# Mutating a minibinder against a putative thioesterase

The target, a putative thioesterase from Acaryochloridaceae: MPQFFMNASPQGSSPWFEYPVWVQPCHTDYAGVVWHGSYLEWMEAARIAAFRSVGLEYSALVQLGCDLPVIDLSLRYQKAIRMGNEVIVKTRISKLDKVRLFWDQDIFCINTEKPCVLGRVTLVPVNSENGRILRTPPQALQDAIHQLIS

The starting 66-residue minibinder: DYDYEIRIRYKKMKEIIDFLSKNIKLRKITMSRGILIAESDDPKVKKVLPKFKKYGEYLVEIIKRN

This is the structural model for those sequences.
């Protein structure tokens, strides 16, 4: 049984989790255009909500001594988002490579066919006290990942 | 016609992304191993370079487009 096959998750086959966002004034500049940093906050909230949807609260993960820092990020900006727009962050786990957790996060305005922002995020589980990588993440995290991929 | 590639050994990711987007038009950002790479064709990149120092060490590559 080839173990490398088990480590190569199907690319882009996981289901999308949808996270709606109502654009607020705090998300925008004086002209009502969304700050690019707001996308990062929405993306984080979407990942937390995805875990919650399968029974893992982020606070419970922290109580287990585990944190999930971002180690890699790529954002491609296609179209500006403005106050008054309804936004959907589509979020899925695209790959699990050892303990590195790869996410696809595409941000859409409602009624658009193409994303306004193409996001790719890599998380790694670490010990929350010393920041060292957890080679064996908590079982609750492993179970949540398995449910989100399937 | 020039593309700029800005590489920053950053300290605070959200703050530097907000600063960049407020001052120049960005096409793409990538972050890995504590280094942020931003791509832009905005000529204002040259004018805002000195302000990057508060976010970390930085380097800008200037690439002439065809």
């Amino acid at each position: 049984m080839p173990q490398f096959f088990m480590n190569a998750s199907p690319q882009g086959s996981s289901p999308w989790f949808e996270y709606p966002v109502w654009v607020q004034p705090c998300h925008t500049d004086y002209a009502g255009v969304v700050w690019h940093g707001s996308y990062l906050e929405w993306m984080e909230a979407a990942r937390i909500a995805a875990f919650r949807s399968v029974g893992l609260e982020y606070s419970a993960l922290v109580q287990l001594g585990c944190d999930l820092p971002v180690i890699d990020l790529s954002l491609r900006y296609q179209k500006a988002i403005r106050m008054g727009n309804e936004v959907i962050v589509k979020t899925r786990i695209s790959k699990l490579d050892k303990v590195r957790l790869f996410w696809d996060q595409d941000i859409f305005c409602i009624n658009t066919e193409k994303p306004c922002v193409l996001g790719r995020v890599t998380l790694v589980p670490v010990n929350s006290e010393n920041g060292r990588i957890l080679r064996t993440p908590p079982q609750a995290l492993q179970d949540a990942i398995h449910q989100l991929i399937s | 016609d020039y593309d700029y590639e800005i590489r920053i050994r950053y300290k605070k990711m959200k703050e530097i992304i907000d600063f960049l987007s407020k001052n120049i038009k960005l096409r793409k950002i990538t972050m890995s191993r504590g280094i942020l790479i931003a791509e832009s064709d905005d000529p204002k990149v040259k004018k805002v370079l000195p302000k990057f120092k508060k976010y970390g060490e930085y380097l800008v590559e200037i690439i002439k487009r065809n």

The target's site combines a helical patch (H36, G37, L40, E41 and E44, beside loop residue W35) with a strand running from I71 to Y77. The binder lays its first helix on the patch and pairs its second strand with the target's strand. All structures and binding outcomes here are predictions, with no measurements behind them. Residues belong to the binder unless marked as the target's.

## K12N + I17F

Loop residue K12 has no steady contact, while I17, in the first helix, rests against target H36 and L40. What follows from asparagine at 12 and phenylalanine at 17?

Predicted affinity increases, making this candidate the best design so far. F17 keeps both contacts and reaches target L73 and L75, although M13 and K14 lose some packing. The larger ring plausibly fills hydrophobic space, but neither mutation is tested alone.

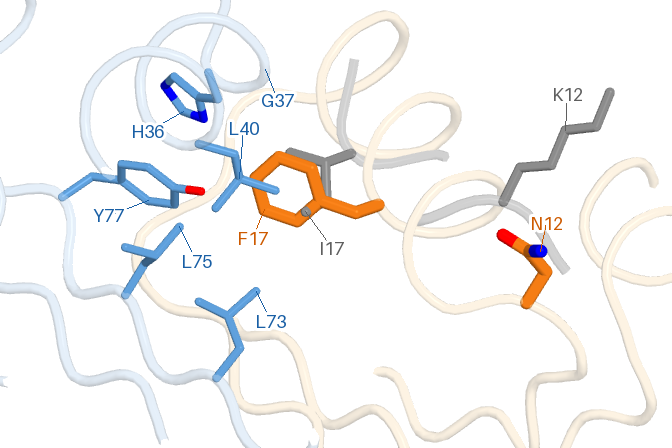
I17F + K12N near target H36, L40, L73 and L75, with old side chains gray, new ones orange and target residues blue. Dashes in these pictures mark polar contacts in a single prediction; only those that persist from model to model count as bonds in the text.

## K22L + R27L + M31L

Loop residue K22 touches target W35. In the second strand, R27 and M31 form backbone hydrogen bonds with target Y77 and L73, respectively, and M31 also packs against that leucine. How do three leucines compare?

Predicted binding is improved, and all three carry forward. The strand contacts persist, while L22 leaves target W35. The binder shifts, bringing L20 onto target W35 and H36, and F17 trades target H36, L73 and L75 for E41. This reseating may explain the gain, which no single mutation can claim.

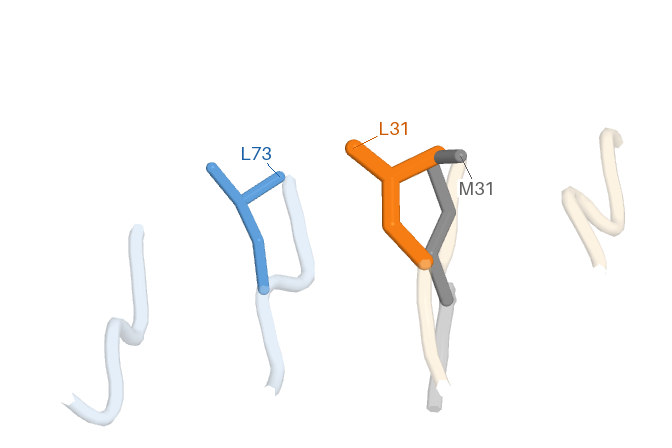
M31L beside target L73.

## F17N + I24L + K28V

F17 now covers target W35, G37, L40 and E41. Loop residue I24 makes a backbone hydrogen bond to target H36, and strand residue K28 lies against the similarly charged target R76. What happens when all three change?

Predicted affinity decreases sharply, and the candidate has no reliable placement. Swapping a broad ring for a small polar amide is a likely cause, though the other mutations may contribute.

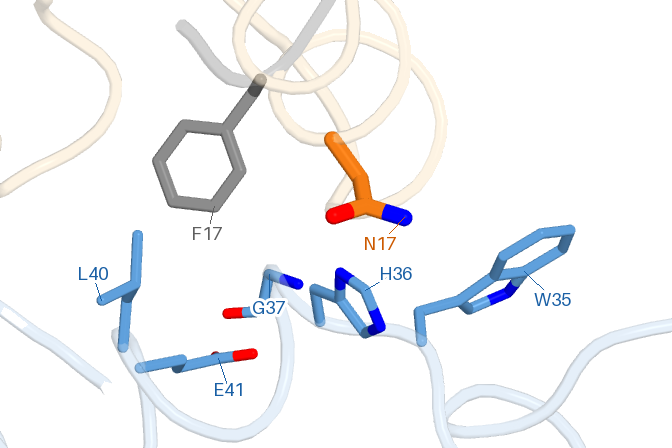
F17N among target W35, H36, G37, L40 and E41.

## M13R

M13, in the first helix, only grazes target L40. What does arginine do here?

It is predicted to strengthen binding and is kept. R13 forms a salt bridge with target E44, while I29 loses contact with target L73. A long, positive side chain apparently exploits an acidic neighbor that methionine leaves unused.

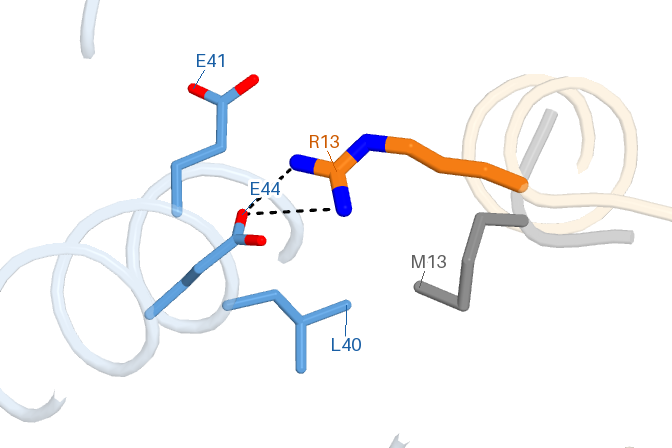
M13R with target L40, E41 and E44.

## I24H + K28E + E39D

I24 bonds through its backbone to target H36, K28 adjoins target R76, and E39, in the third strand, has no steady contact. How does this trio, with its charge reversal at 28, fare?

The candidate is expected to be a much weaker binder, and its position is uncertain. Glutamate beside arginine looks attractive, but any benefit seems outweighed, perhaps by histidine disturbing the loop or aspartate destabilizing a strand.

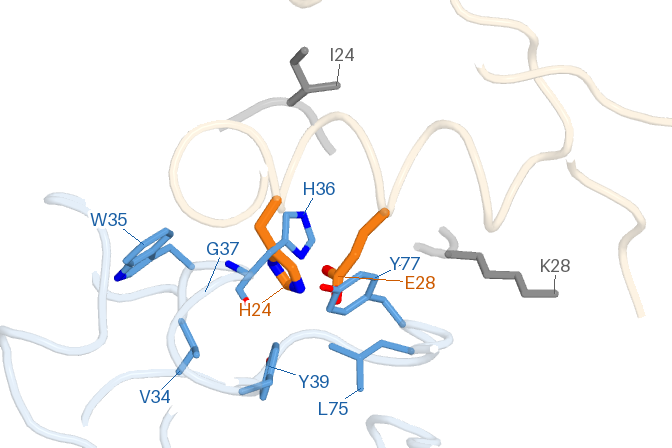
K28E + I24H overlaid on the earlier pose, near target W35, H36, L75 and Y77.

## L26A + K28R + S32E

Loop residue L26 nestles against target H36 and Y77, with a backbone bond to the histidine. K28 meets target R76, and S32 hydrogen-bonds to target D72. What comes of alanine, arginine and glutamate here?

Predicted binding is greatly reduced, with no dependable pose. Each mutation is suspect: alanine removes hydrophobic bulk, arginine retains the like-charge pairing, and glutamate brings negative charge toward an aspartate.

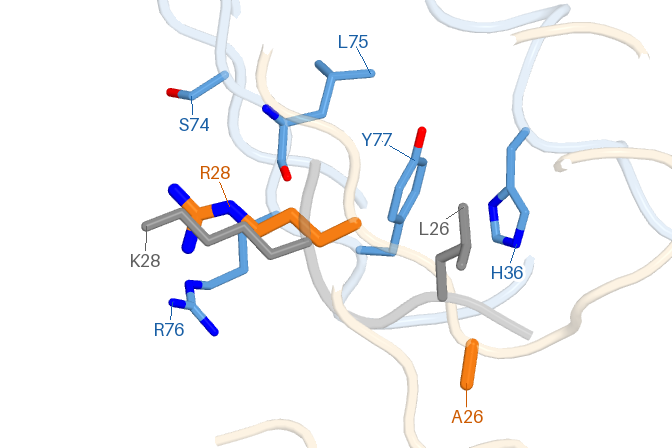
K28R + L26A overlaid on the earlier pose, near target H36, R76 and Y77.

## K28Y + K47E + E57S

K28 still sits against target R76, while K47 in the second helix and E57 in a loop lack steady contacts. Which way do these mutations move binding?

Predicted affinity increases, and all three join the best design so far. Y28 lies across target S74, L75 and R76, although T30 loses its packing with target S74. E47 and S57 make no steady contacts. Tyrosine probably helps by replacing charge repulsion with a flat packing surface, but its effect is not isolated.

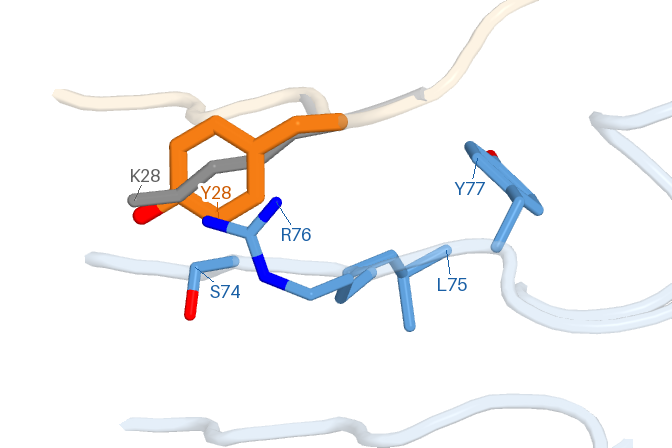
K28Y beside target S74, L75, R76 and Y77.

## L27N + L31I

L27 and L31 pair through their backbones with target Y77 and L73, and L31 also packs against the latter. Do their side chains matter?

The pair is predicted to be very harmful. Both backbone bonds survive, but I31 loses the packing. R13 exchanges its salt bridge for a bond to the backbone of target V70, and F17 and L20 rearrange their contacts. Isoleucine's branching near the backbone may fit poorly, or asparagine may unsettle the strand.

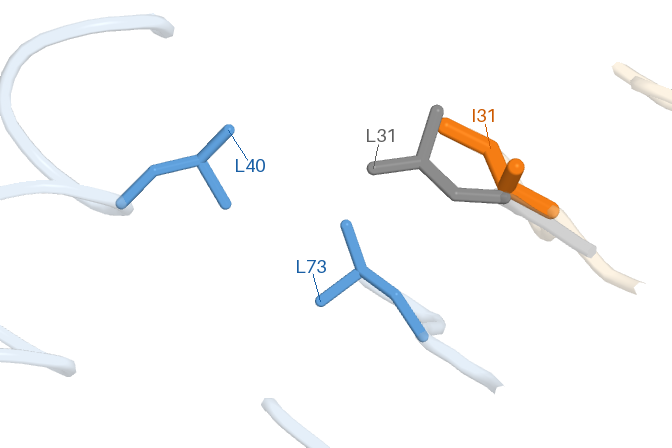
L31I with target L40 and L73.

## R13M + I16V + K25H

R13 bridges to target E44, its helix neighbor I16 brushes target L40, and loop residue K25 skims target H36. What is the effect of replacing all three?

Predicted binding is reduced. The new residues make only glancing contacts, and L20 loses target G37 and L40, though new hydrogen bonds appear in the loop. The missing salt bridge is the likeliest cause, given the result of M13R alone.

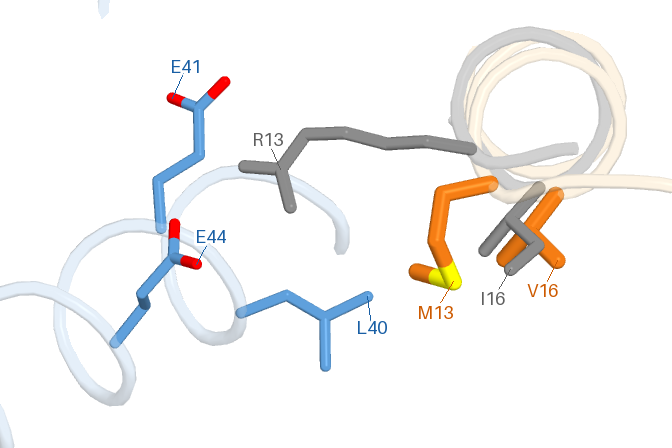
R13M + I16V near target L40, E41 and E44.

## F17Y + L31Q

F17 covers the target's helical patch, and L31 contacts target L73. How does the interface respond to more polar side chains?

Predicted affinity decreases steeply, leaving no trustworthy pose. Burying a hydroxyl or amide without a hydrogen-bond partner is costly, and either mutation might incur that cost.

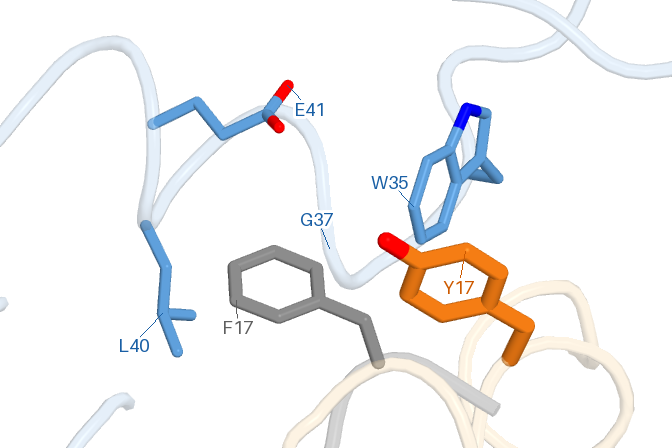
F17Y overlaid on the earlier pose, with target W35, G37, L40 and E41.

## T30Y

T30, in the pairing strand, scarcely reaches target L73 and S74. What does a much larger side chain do?

This mutation alone is predicted to weaken binding severely, and no clear pose emerges. Tyrosine may crowd the paired strands, but threonine's faint contacts do not settle the reason.

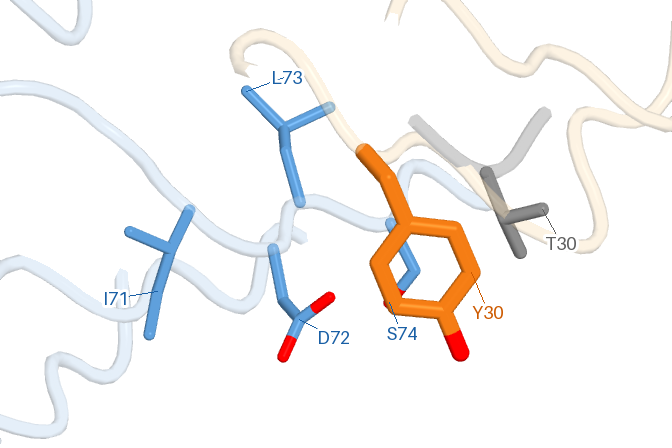
T30Y overlaid on the earlier pose, beside target I71, D72, L73 and S74.

## L20F + I29Y + T30I

Helix residue L20 touches target W35, H36, G37 and L40. I29 pairs with target L75 and packs against it and target Y77, while T30 makes little contact. What happens with more bulk at all three?

The candidate is expected to be a far weaker binder and cannot be placed with confidence. Rings at 20 and 29 may overfill spaces that already fit, though T30I could contribute.

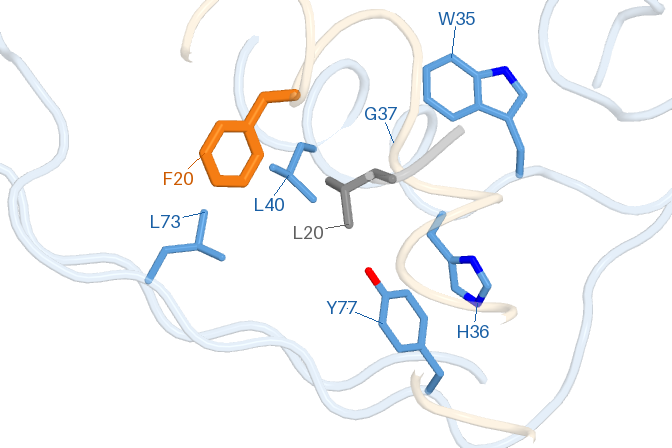
L20F overlaid on the earlier pose, near target W35, H36, G37 and L40.

## L26K + L27F

L26 leans on target H36 and Y77, and L27 shares a backbone bond with that tyrosine. How do lysine and phenylalanine fare?

Predicted binding is sharply reduced, with no convincing placement. A charge at the hydrophobic contact of 26 is a plausible cause. That agrees with the candidate containing L26A, although neither isolates this position.

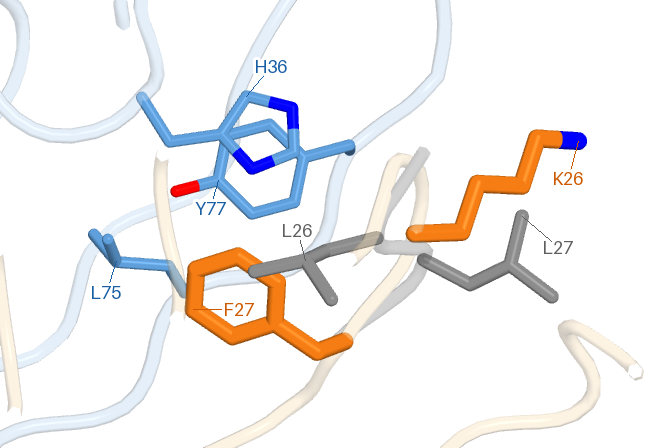
L27F + L26K near target H36, L75 and Y77.

## L20V + L31M + R65K

L20 spans target W35, H36, G37 and L40, L31 meets target L73, and loop residue R65 has no steady partner. What do these conservative swaps bring?

Predicted affinity decreases. V20 retains only target H36 and G37, whereas M31 keeps target L73 and adds target L40. K65 remains unengaged. Valine seems too short to cover the patch.

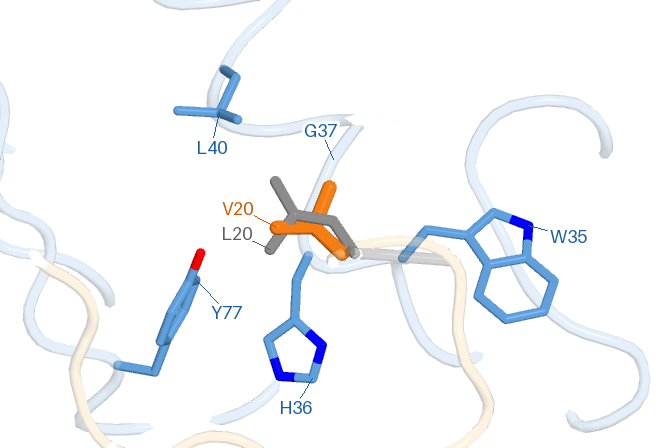
L20V among target W35, H36, G37, L40 and Y77.

## L31M

L31 both packs against target L73 and bonds to its backbone. What does methionine do on its own?

Predicted binding is essentially unchanged, and the best design so far keeps leucine. M31 preserves both interactions, suggesting that either hydrophobic side chain fits. This points to L20V as the previous candidate's likely problem.

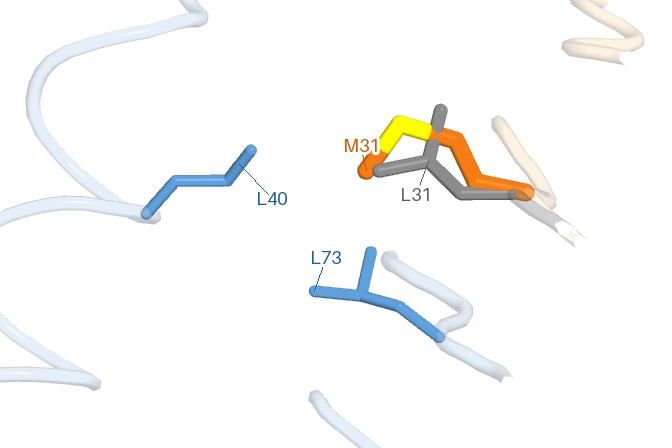
L31M with target L40 and L73.

## F17N + L20Y + Y28I

F17 and L20 share the target's helical patch, while Y28 covers target S74, L75 and R76. What results from changing both areas together?

The combination is predicted to be highly harmful, and its pose is unresolved. It removes two packing rings and adds another where space may be tight. Both candidates containing F17N fare badly, but each carries other mutations.

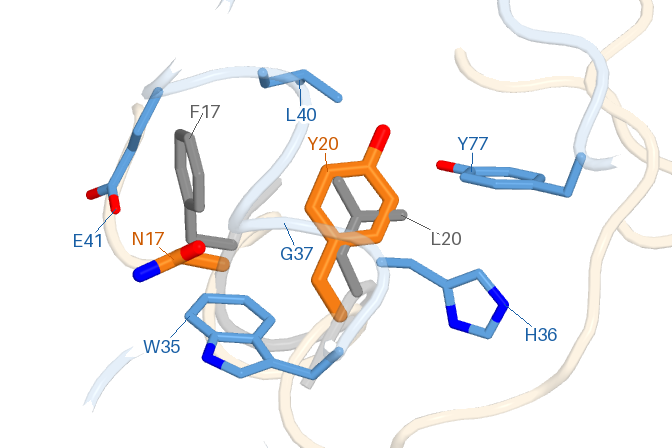
L20Y + F17N overlaid on the earlier pose, near target W35, H36, G37, L40 and E41.

## R33Y

R33, in the loop after the pairing strand, only brushes target I71. Does tyrosine make a difference?

Predicted affinity decreases greatly. Y33 touches target I71 just as lightly, but the binder shifts. The local contacts do not explain the loss.

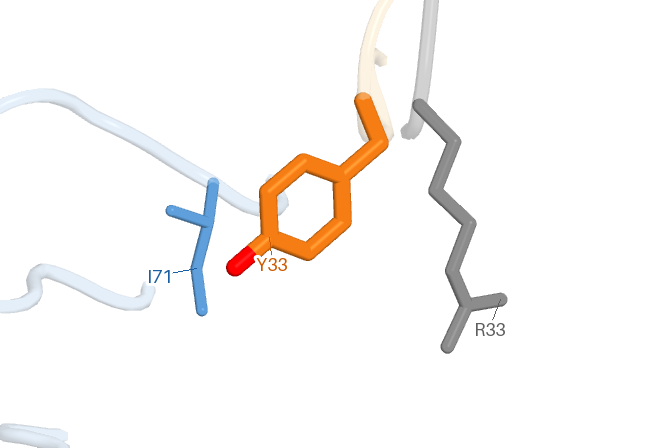
R33Y beside target I71.

## I29L

I29 bonds to the backbone of target L75 and packs against target L75 and Y77. How does its isomer, leucine, compare?

The swap is predicted to weaken binding substantially. L29 keeps the backbone bond but loses both packing contacts. R13 leaves target E44 for target V70, and F17 and L20 rearrange, much as with L27N + L31I. Side-chain shape on the strand appears to help position the helix.

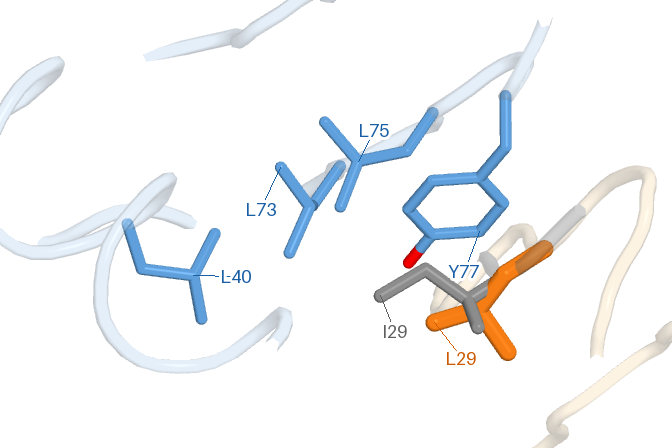
I29L near target L40, L73, L75 and Y77.

## The final design

The overall best design carries K12N + M13R + I17F + K22L + R27L + K28Y + M31L + K47E + E57S. It is expected to be a far stronger binder than the start, and its interface is modelled with confidence.

Its sequence: DYDYEIRIRYKNRKEIFDFLSLNIKLLYITLSRGILIAESDDPKVKEVLPKFKKYGSYLVEIIKRN

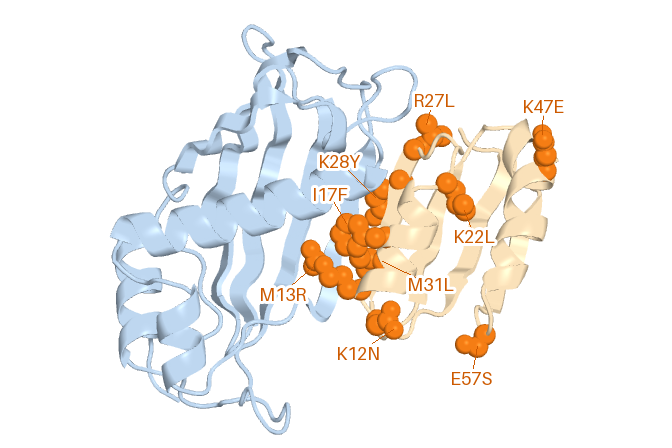
The final complex, with the target pale blue, the binder pale orange and side chains that differ from the start as orange spheres.

## What this target wants from a binder

On the binder's helix, the predictions favor phenylalanine at 17 and leucine at 20 to cover the patch around target W35, G37 and L40, with arginine at 13 reaching target E44.

Along the strand, they favor backbone pairing from 27, 29 and 31 to target Y77, L75 and L73. Isoleucine is preferred over leucine at 29, while 31 accepts leucine or methionine. The best design also has a hydrophobic L26 against target H36 and Y77, an uncharged aromatic Y28 beside target R76, and a small polar S32 bonded to target D72, though none is tested alone.

The predictions disfavor tyrosine at 30 or 33, even though these positions make little contact. Combined mutations also suggest avoiding polar side chains at 17, 26 and 31, and anything shorter or bulkier than leucine at 20.